# A minibinder against the ATP synthase epsilon chain

This site on the ATP synthase epsilon chain of Paramagnetospirillum magneticum posed a mixed chemical problem: a binder had to cover a sheet of exposed hydrophobic side chains, edged with glutamates, while also meeting an arginine-bearing helix.

Target sequence: MAEKIQFELVSPAKLLVSSKVDMVVVPGAEGDFGALALHAPMITTVRPGVIDIHDGGKVSSSVFVAGGFAEVNEERITVLAEEAIPVGELTAEMAEARKKAAKEALDDAKSDRDKAHAGRLMLVAEAMAAAVA

Starting minibinder, 89 residues: NIVIPFIYDEDDEDDEVELEEEETDEVVEELEKLGGPFIFIDDNYVYAYMNGEILFTAPAKNIDENILELLIRMFKRYVIKEKRKARRR

Predicted complex (target, then binder):
Amino acid sequence: MAEKIQFELVSPAKLLVSSKVDMVVVPGAEGDFGALALHAPMITTVRPGVIDIHDGGKVSSSVFVAGGFAEVNEERITVLAEEAIPVGELTAEMAEARKKAAKEALDDAKSDRDKAHAGRLMLVAEAMAAAVA
Amino acid sequence: NIVIPFIYDEDDEDDEVELEEEETDEVVEELEKLGGPFIFIDDNYVYAYMNGEILFTAPAKNIDENILELLIRMFKRYVIKEKRKARRR
């Protein structure tokens, strides 16, 4: 009998997931990684992209995240995401609206921090468009 | 405005220093020149900064006490990991 891992997804936008699953595939900074029970302890940043949740021998659901941190140990994976949206709720219009907002933010940015923030918005928008495709 | 600088110390997990307002501006400029790491909070945003990059950001209105505590803990652990990796260079 395969052990399950506890998945916790925390987001300021009030999306909260807490469930035991077979595996979670996360877009980590050094590449996509799978978190399974008994995984060695790890912490990494998360790239904007899609988390695939595996349960019942299949991808049972997928969630788009706008980046954040992932912490995993033998029993649990916790993802703190800047934003999380179920992939089934994504539309091309949302992705295009995000690209437009990111371009406007970049055009308006004056300080280095504002430019860095706008750049992050563009990366999120691009990843969201890819997730919709 | 609040700044939480993260000074790496293998033996001490409580090395944050919170500063207020006008000292914050000067401290942030100095920390940015050193590449952080720190967490910055203003009226609009919370962000975690390290090595010239923002690693996490969210509108301040969306960050409650529980999320802030989690961010601080995860960022601290990330900072410790990254500093240990850098020492191997």

All structures and binding outcomes here were computed, not measured.

Initially, binder strand 4 and helix 2 covered the target's sheet around F69 and L80, a binder loop rested on target P12, and strand 3 reached R113 on the target's helix. Each mutant was built on the best design so far, the template, and compared with it.

## Strand 4 and its neighbours

The first mutant was T57V, on strand 4, where the threonine had a backbone hydrogen bond to target E82. As a result of the change, predicted affinity increased, and this became the template. Valine kept the bond and added packing against target H117 and R120, while binder F40 and Y49 reached target R113. Fuller coverage of that helix probably accounted for the gain.

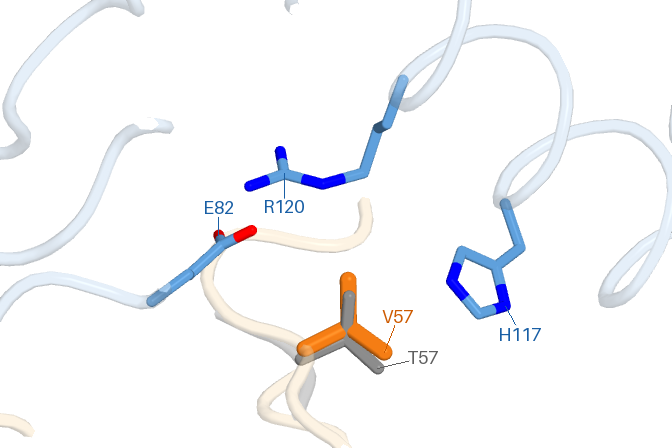
T57V beside target E82, H117 and R120, with the old side chain gray, the new one orange and target residues blue. The close-ups each come from a single predicted structure, whose polar contacts are dashed; the text goes by what most predictions agree on, which may be fewer bonds.

Y45R+L55F+R77K changed residues that touched target H117, T45 and E71, respectively. Carrying these changes, the binder was predicted to bind worse than the template. Binder R45 formed a salt bridge with target D114, F55 reached target F69, and K77 kept the bridge to target E71. Binder F40 left target R113, but the contacts singled out no cause.

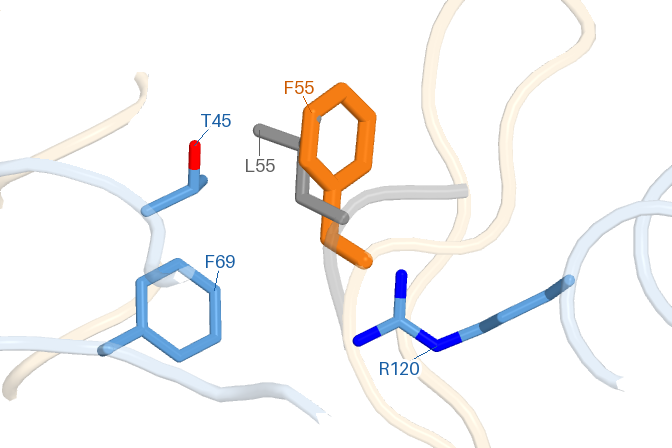
L55F beside target T45, F69 and R120.

L55P+L70I+R77K again altered the contacts with target T45 and E71, along with a leucine lying against target V10 and L80. Its computed affinity came out far behind the template's. Binder P55 met target F69, while I70 made no lasting contact. Proline may have distorted the strand, and a beta-branched isoleucine may have fitted the helix poorly.

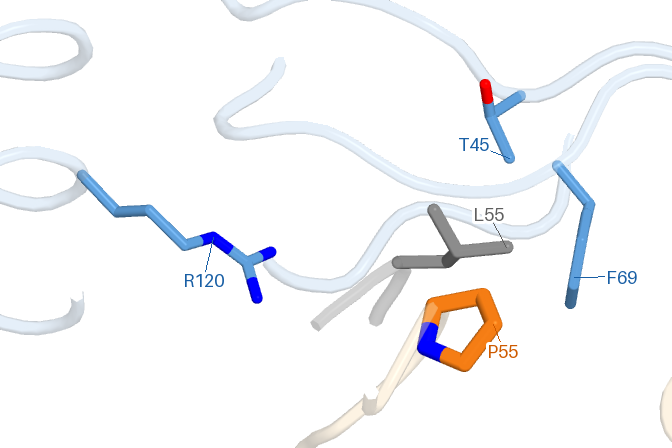
L55P beside target T45, F69 and R120.

V57E+I63L+R77K replaced the valine against target H117 and R120, an isoleucine on target P12, and the arginine paired with target E71. With these included, the binder was expected to underperform the template. Binder E57 made salt bridges to target R113 and R120, and L63 and K77 kept their partners, but binder F40, Y45 and Y49 lost the target helix. The new charge pairs apparently did not repay the lost aromatic packing.

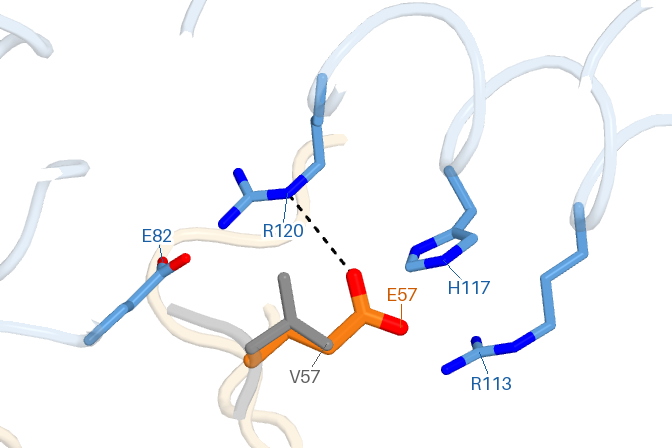
V57E beside target E82, R113, H117 and R120.

F56Y added a hydroxyl to the ring seated among target G68, F69, L80, A81 and E82. Relative to the template, it made the modelled interaction neither stronger nor weaker, and was not kept. Tyrosine preserved the packing and hydrogen-bonded to the backbone of target A81, perhaps just offsetting the cost of desolvating its hydroxyl.

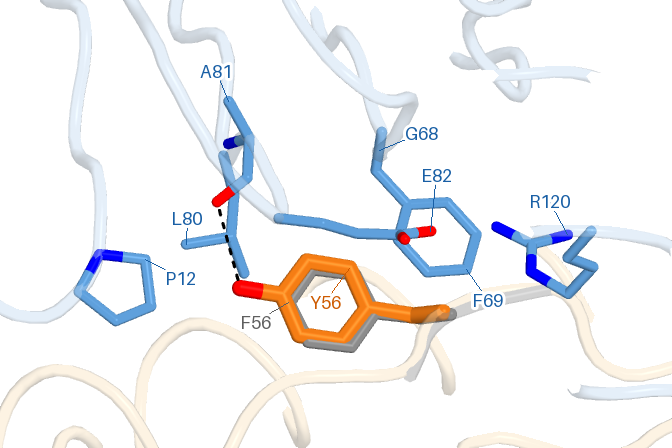
F56Y among target G68, F69, L80, A81 and E82.

## The rim and the strand 4 pocket

G36L+Y49F+N62D changed a loop glycine with no stable target contact, a tyrosine on target R113, and an asparagine against target P12 and A13. Predicted affinity rose as a result, and all three joined T57V in the template. Binder L36 found no partner, F49 stayed on target R113, and D62 touched only target P12. Binder E32 lost its salt bridge to target R113. These contacts did not explain the improvement.

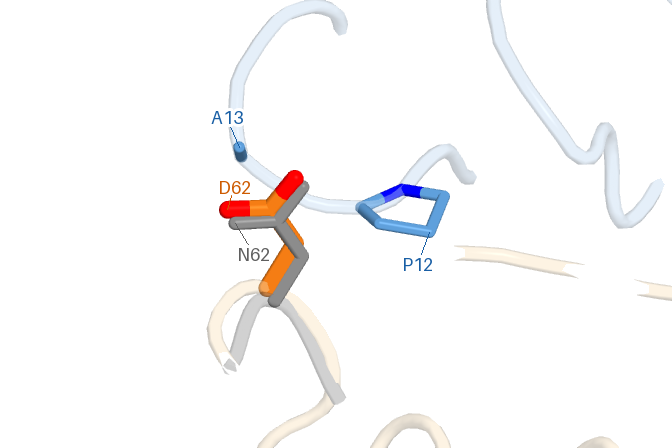
N62D beside target P12 and A13.

E32I+I54L+F56Y replaced a glutamate grazing target R113, an isoleucine against target A116, H117 and R120, and the ring beside target F69. This mutant was predicted to bind like the template, which stayed in place. Binder I32 packed against target D112 and R113, L54 kept the same partners, and Y56 again bonded to target A81. The strand changes seemed conservative enough to preserve the fit.

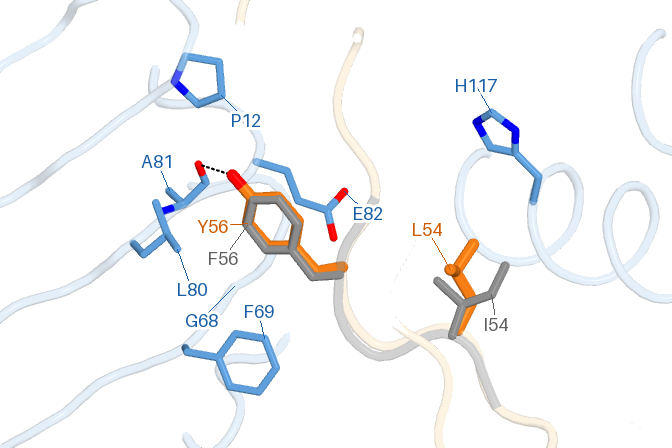
F56Y and I54L with target F69, L80, A81, E82 and H117.

In I2K+E21I+E32I, only the glutamate at 32 had even brushed the target, at R113. Computed affinity came out even with the template's, and nothing was carried forward. Binder K2 and I21 made no stable contact, I32 again met target D112 and R113, and binder D25 paired with target R113. Such rim contacts may have been too exposed to add much.

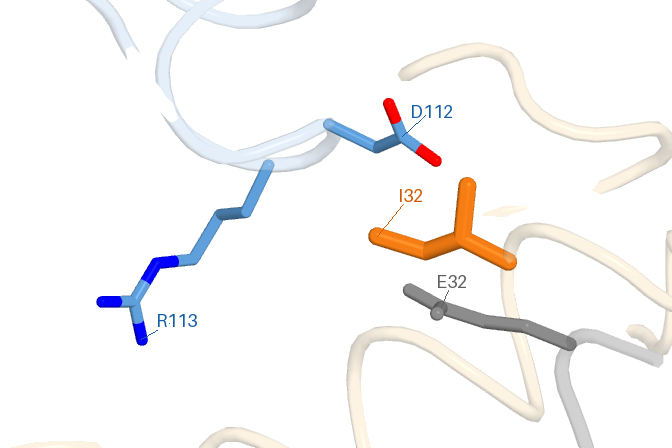
E32I beside target D112 and R113.

## Helix 2 against the sheet

F75E put a carboxylate where a ring had rested on target F69. With it present, the binder was expected to fall short of the template. The glutamate only skimmed that residue, suggesting that a charged group was a poor substitute for aromatic packing here.

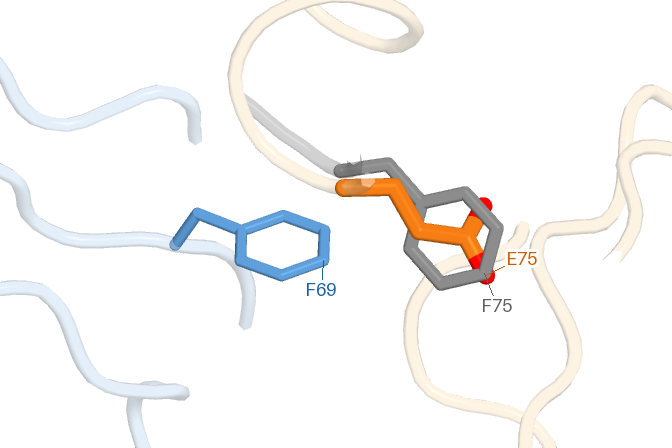
F75E beside target F69.

L71W enlarged a leucine packed against target F69 and L80. It made the predicted interaction much weaker than the template's. Tryptophan kept both partners, but binder L70 lost target V10 and binder D62 lost target P12 as nearby contacts rearranged. The bulky indole probably unseated helix 2.

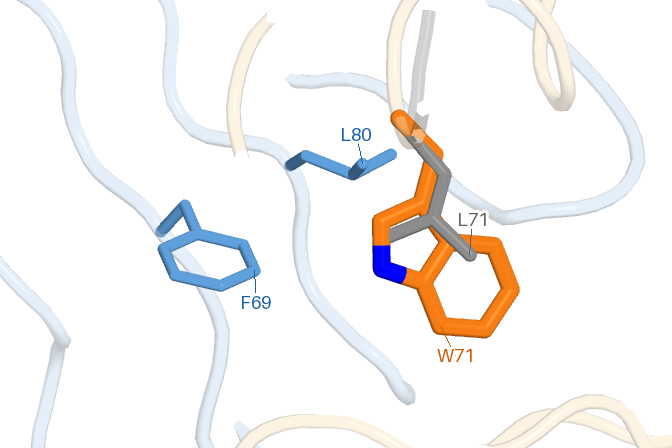
L71W beside target F69 and L80.

## The aromatic side chains and the loop

Y47W+F49A+F56K changed two rings on target R113 and the one beside target F69 and L80. As a result, predicted affinity fell sharply. The binder could not be placed reliably, so no new contacts could be read. Putting lysine in a largely hydrophobic pocket was a plausible cause, though the other changes could have contributed.

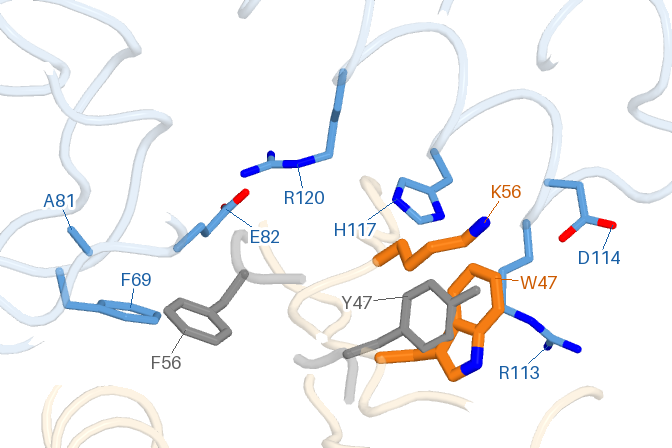
F56K and Y47W laid onto the earlier design's pose, near target F69, E82, R113 and H117.

F56Y was then tried alone on the current template, in the pocket lined by target F69 and L80. Carrying it, the binder was modelled to bind like the template, and phenylalanine stayed. The hydrogen bond to the backbone of target A81 returned, suggesting again that the ring did the useful work.

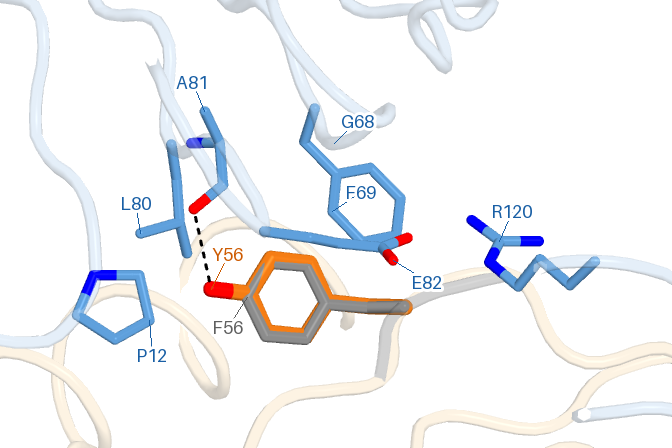
F56Y among target G68, F69, L80, A81 and E82.

F49S+D62N+L71I altered the ring on target R113, the aspartate on target P12, and the leucine on target F69 and L80. Its predicted affinity came out behind the template's. Binder S49 traded packing for a hydrogen bond to target R113, N62 stayed on target P12, and I71 lost target F69. Either loss of packing, or the reversion at 62, could have been responsible.

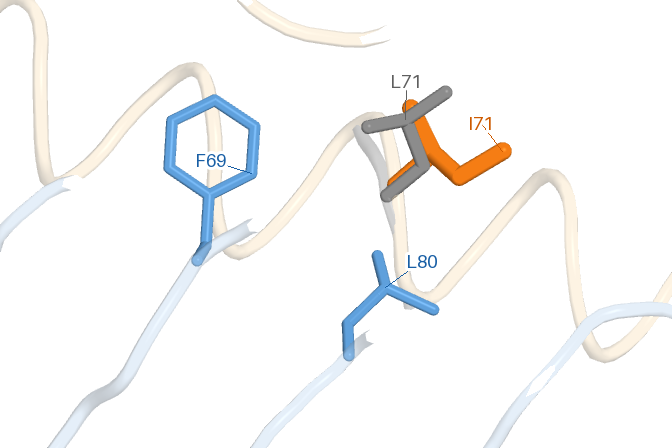
L71I beside target F69 and L80.

D62P replaced the loop aspartate resting on target P12. As long as it was included, the binder was expected to underperform the template. Proline only grazed target P12 and A13, and binder L70 came off target V10 and L80 despite new contacts near the loop. A stiffer loop may have shifted helix 2.

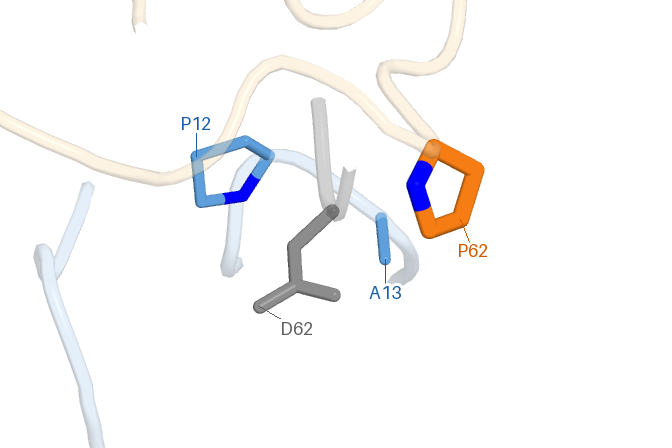
D62P beside target P12 and A13.

## Facing the target helix

I54E+A58H+K85H changed the isoleucine on target A116, H117 and R120, an alanine on target P12, and a lysine paired with target E30. Relative to the template, the modelled interaction became far weaker. Binder E54 bridged to target R120 but left A116, H58 stayed on target P12, and H85 lost its partner. Binder F40, Y45 and Y47 also left the target helix, so lost packing and the broken lysine bridge probably outweighed the new charge pairing.

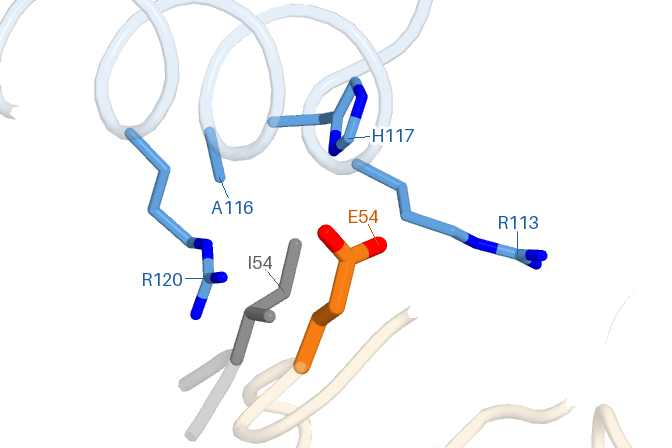
I54E beside target R113, A116, H117 and R120.

F40H swapped a strand 2 ring lying on target R113 for a more polar one. Predicted affinity held, and the template was retained. Histidine both packed against that arginine and hydrogen-bonded to it, while binder E32 regained its salt bridge there. This position seemed to accept either ring.

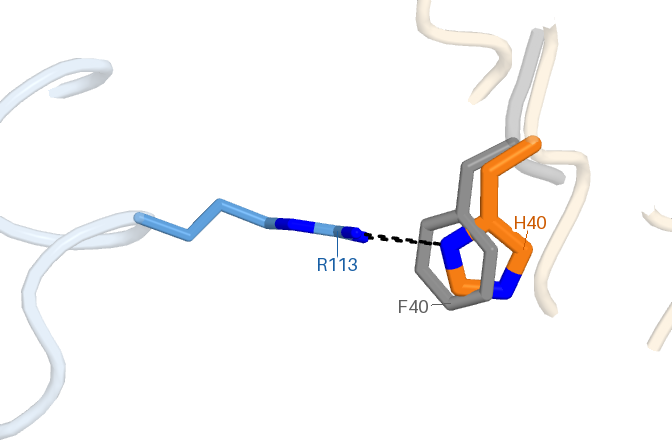
F40H beside target R113.

## The whole interface

The best design carried G36L+Y49F+T57V+N62D and was predicted to bind far better than the start, with a confidently modelled interface.

Final sequence: NIVIPFIYDEDDEDDEVELEEEETDEVVEELEKLGLPFIFIDDNYVYAFMNGEILFVAPAKDIDENILELLIRMFKRYVIKEKRKARRR

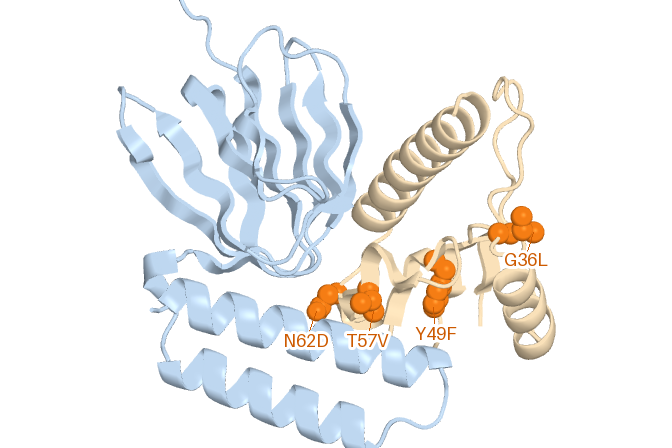
The final complex, with the target pale blue, the binder pale orange and side chains that differ from the start as orange spheres.

The predictions favored a closely fitted hydrophobic surface over target F69 and L80, supplied by binder F56, L70, L71, M74, F75 and Y78. Position 56 accepted phenylalanine or tyrosine, 71 preferred leucine to tryptophan, and 75 preferred phenylalanine to glutamate. At the edge, the best design kept binder R77 and K85 paired with target E71 and E30, although neither was tested alone.

Against the target helix, the predictions favored valine at binder position 57, isoleucine or leucine at 54, and rings at 40, 45, 47 and 49, though much of that evidence came from combined changes. They disfavored proline at 62, and mutants that included proline at 55 or a charge at 54, 56 or 57. Added salt bridges and hydrogen bonds brought no evident predicted gain, and mutants that acquired them while giving up aromatic packing on the helix fared worse.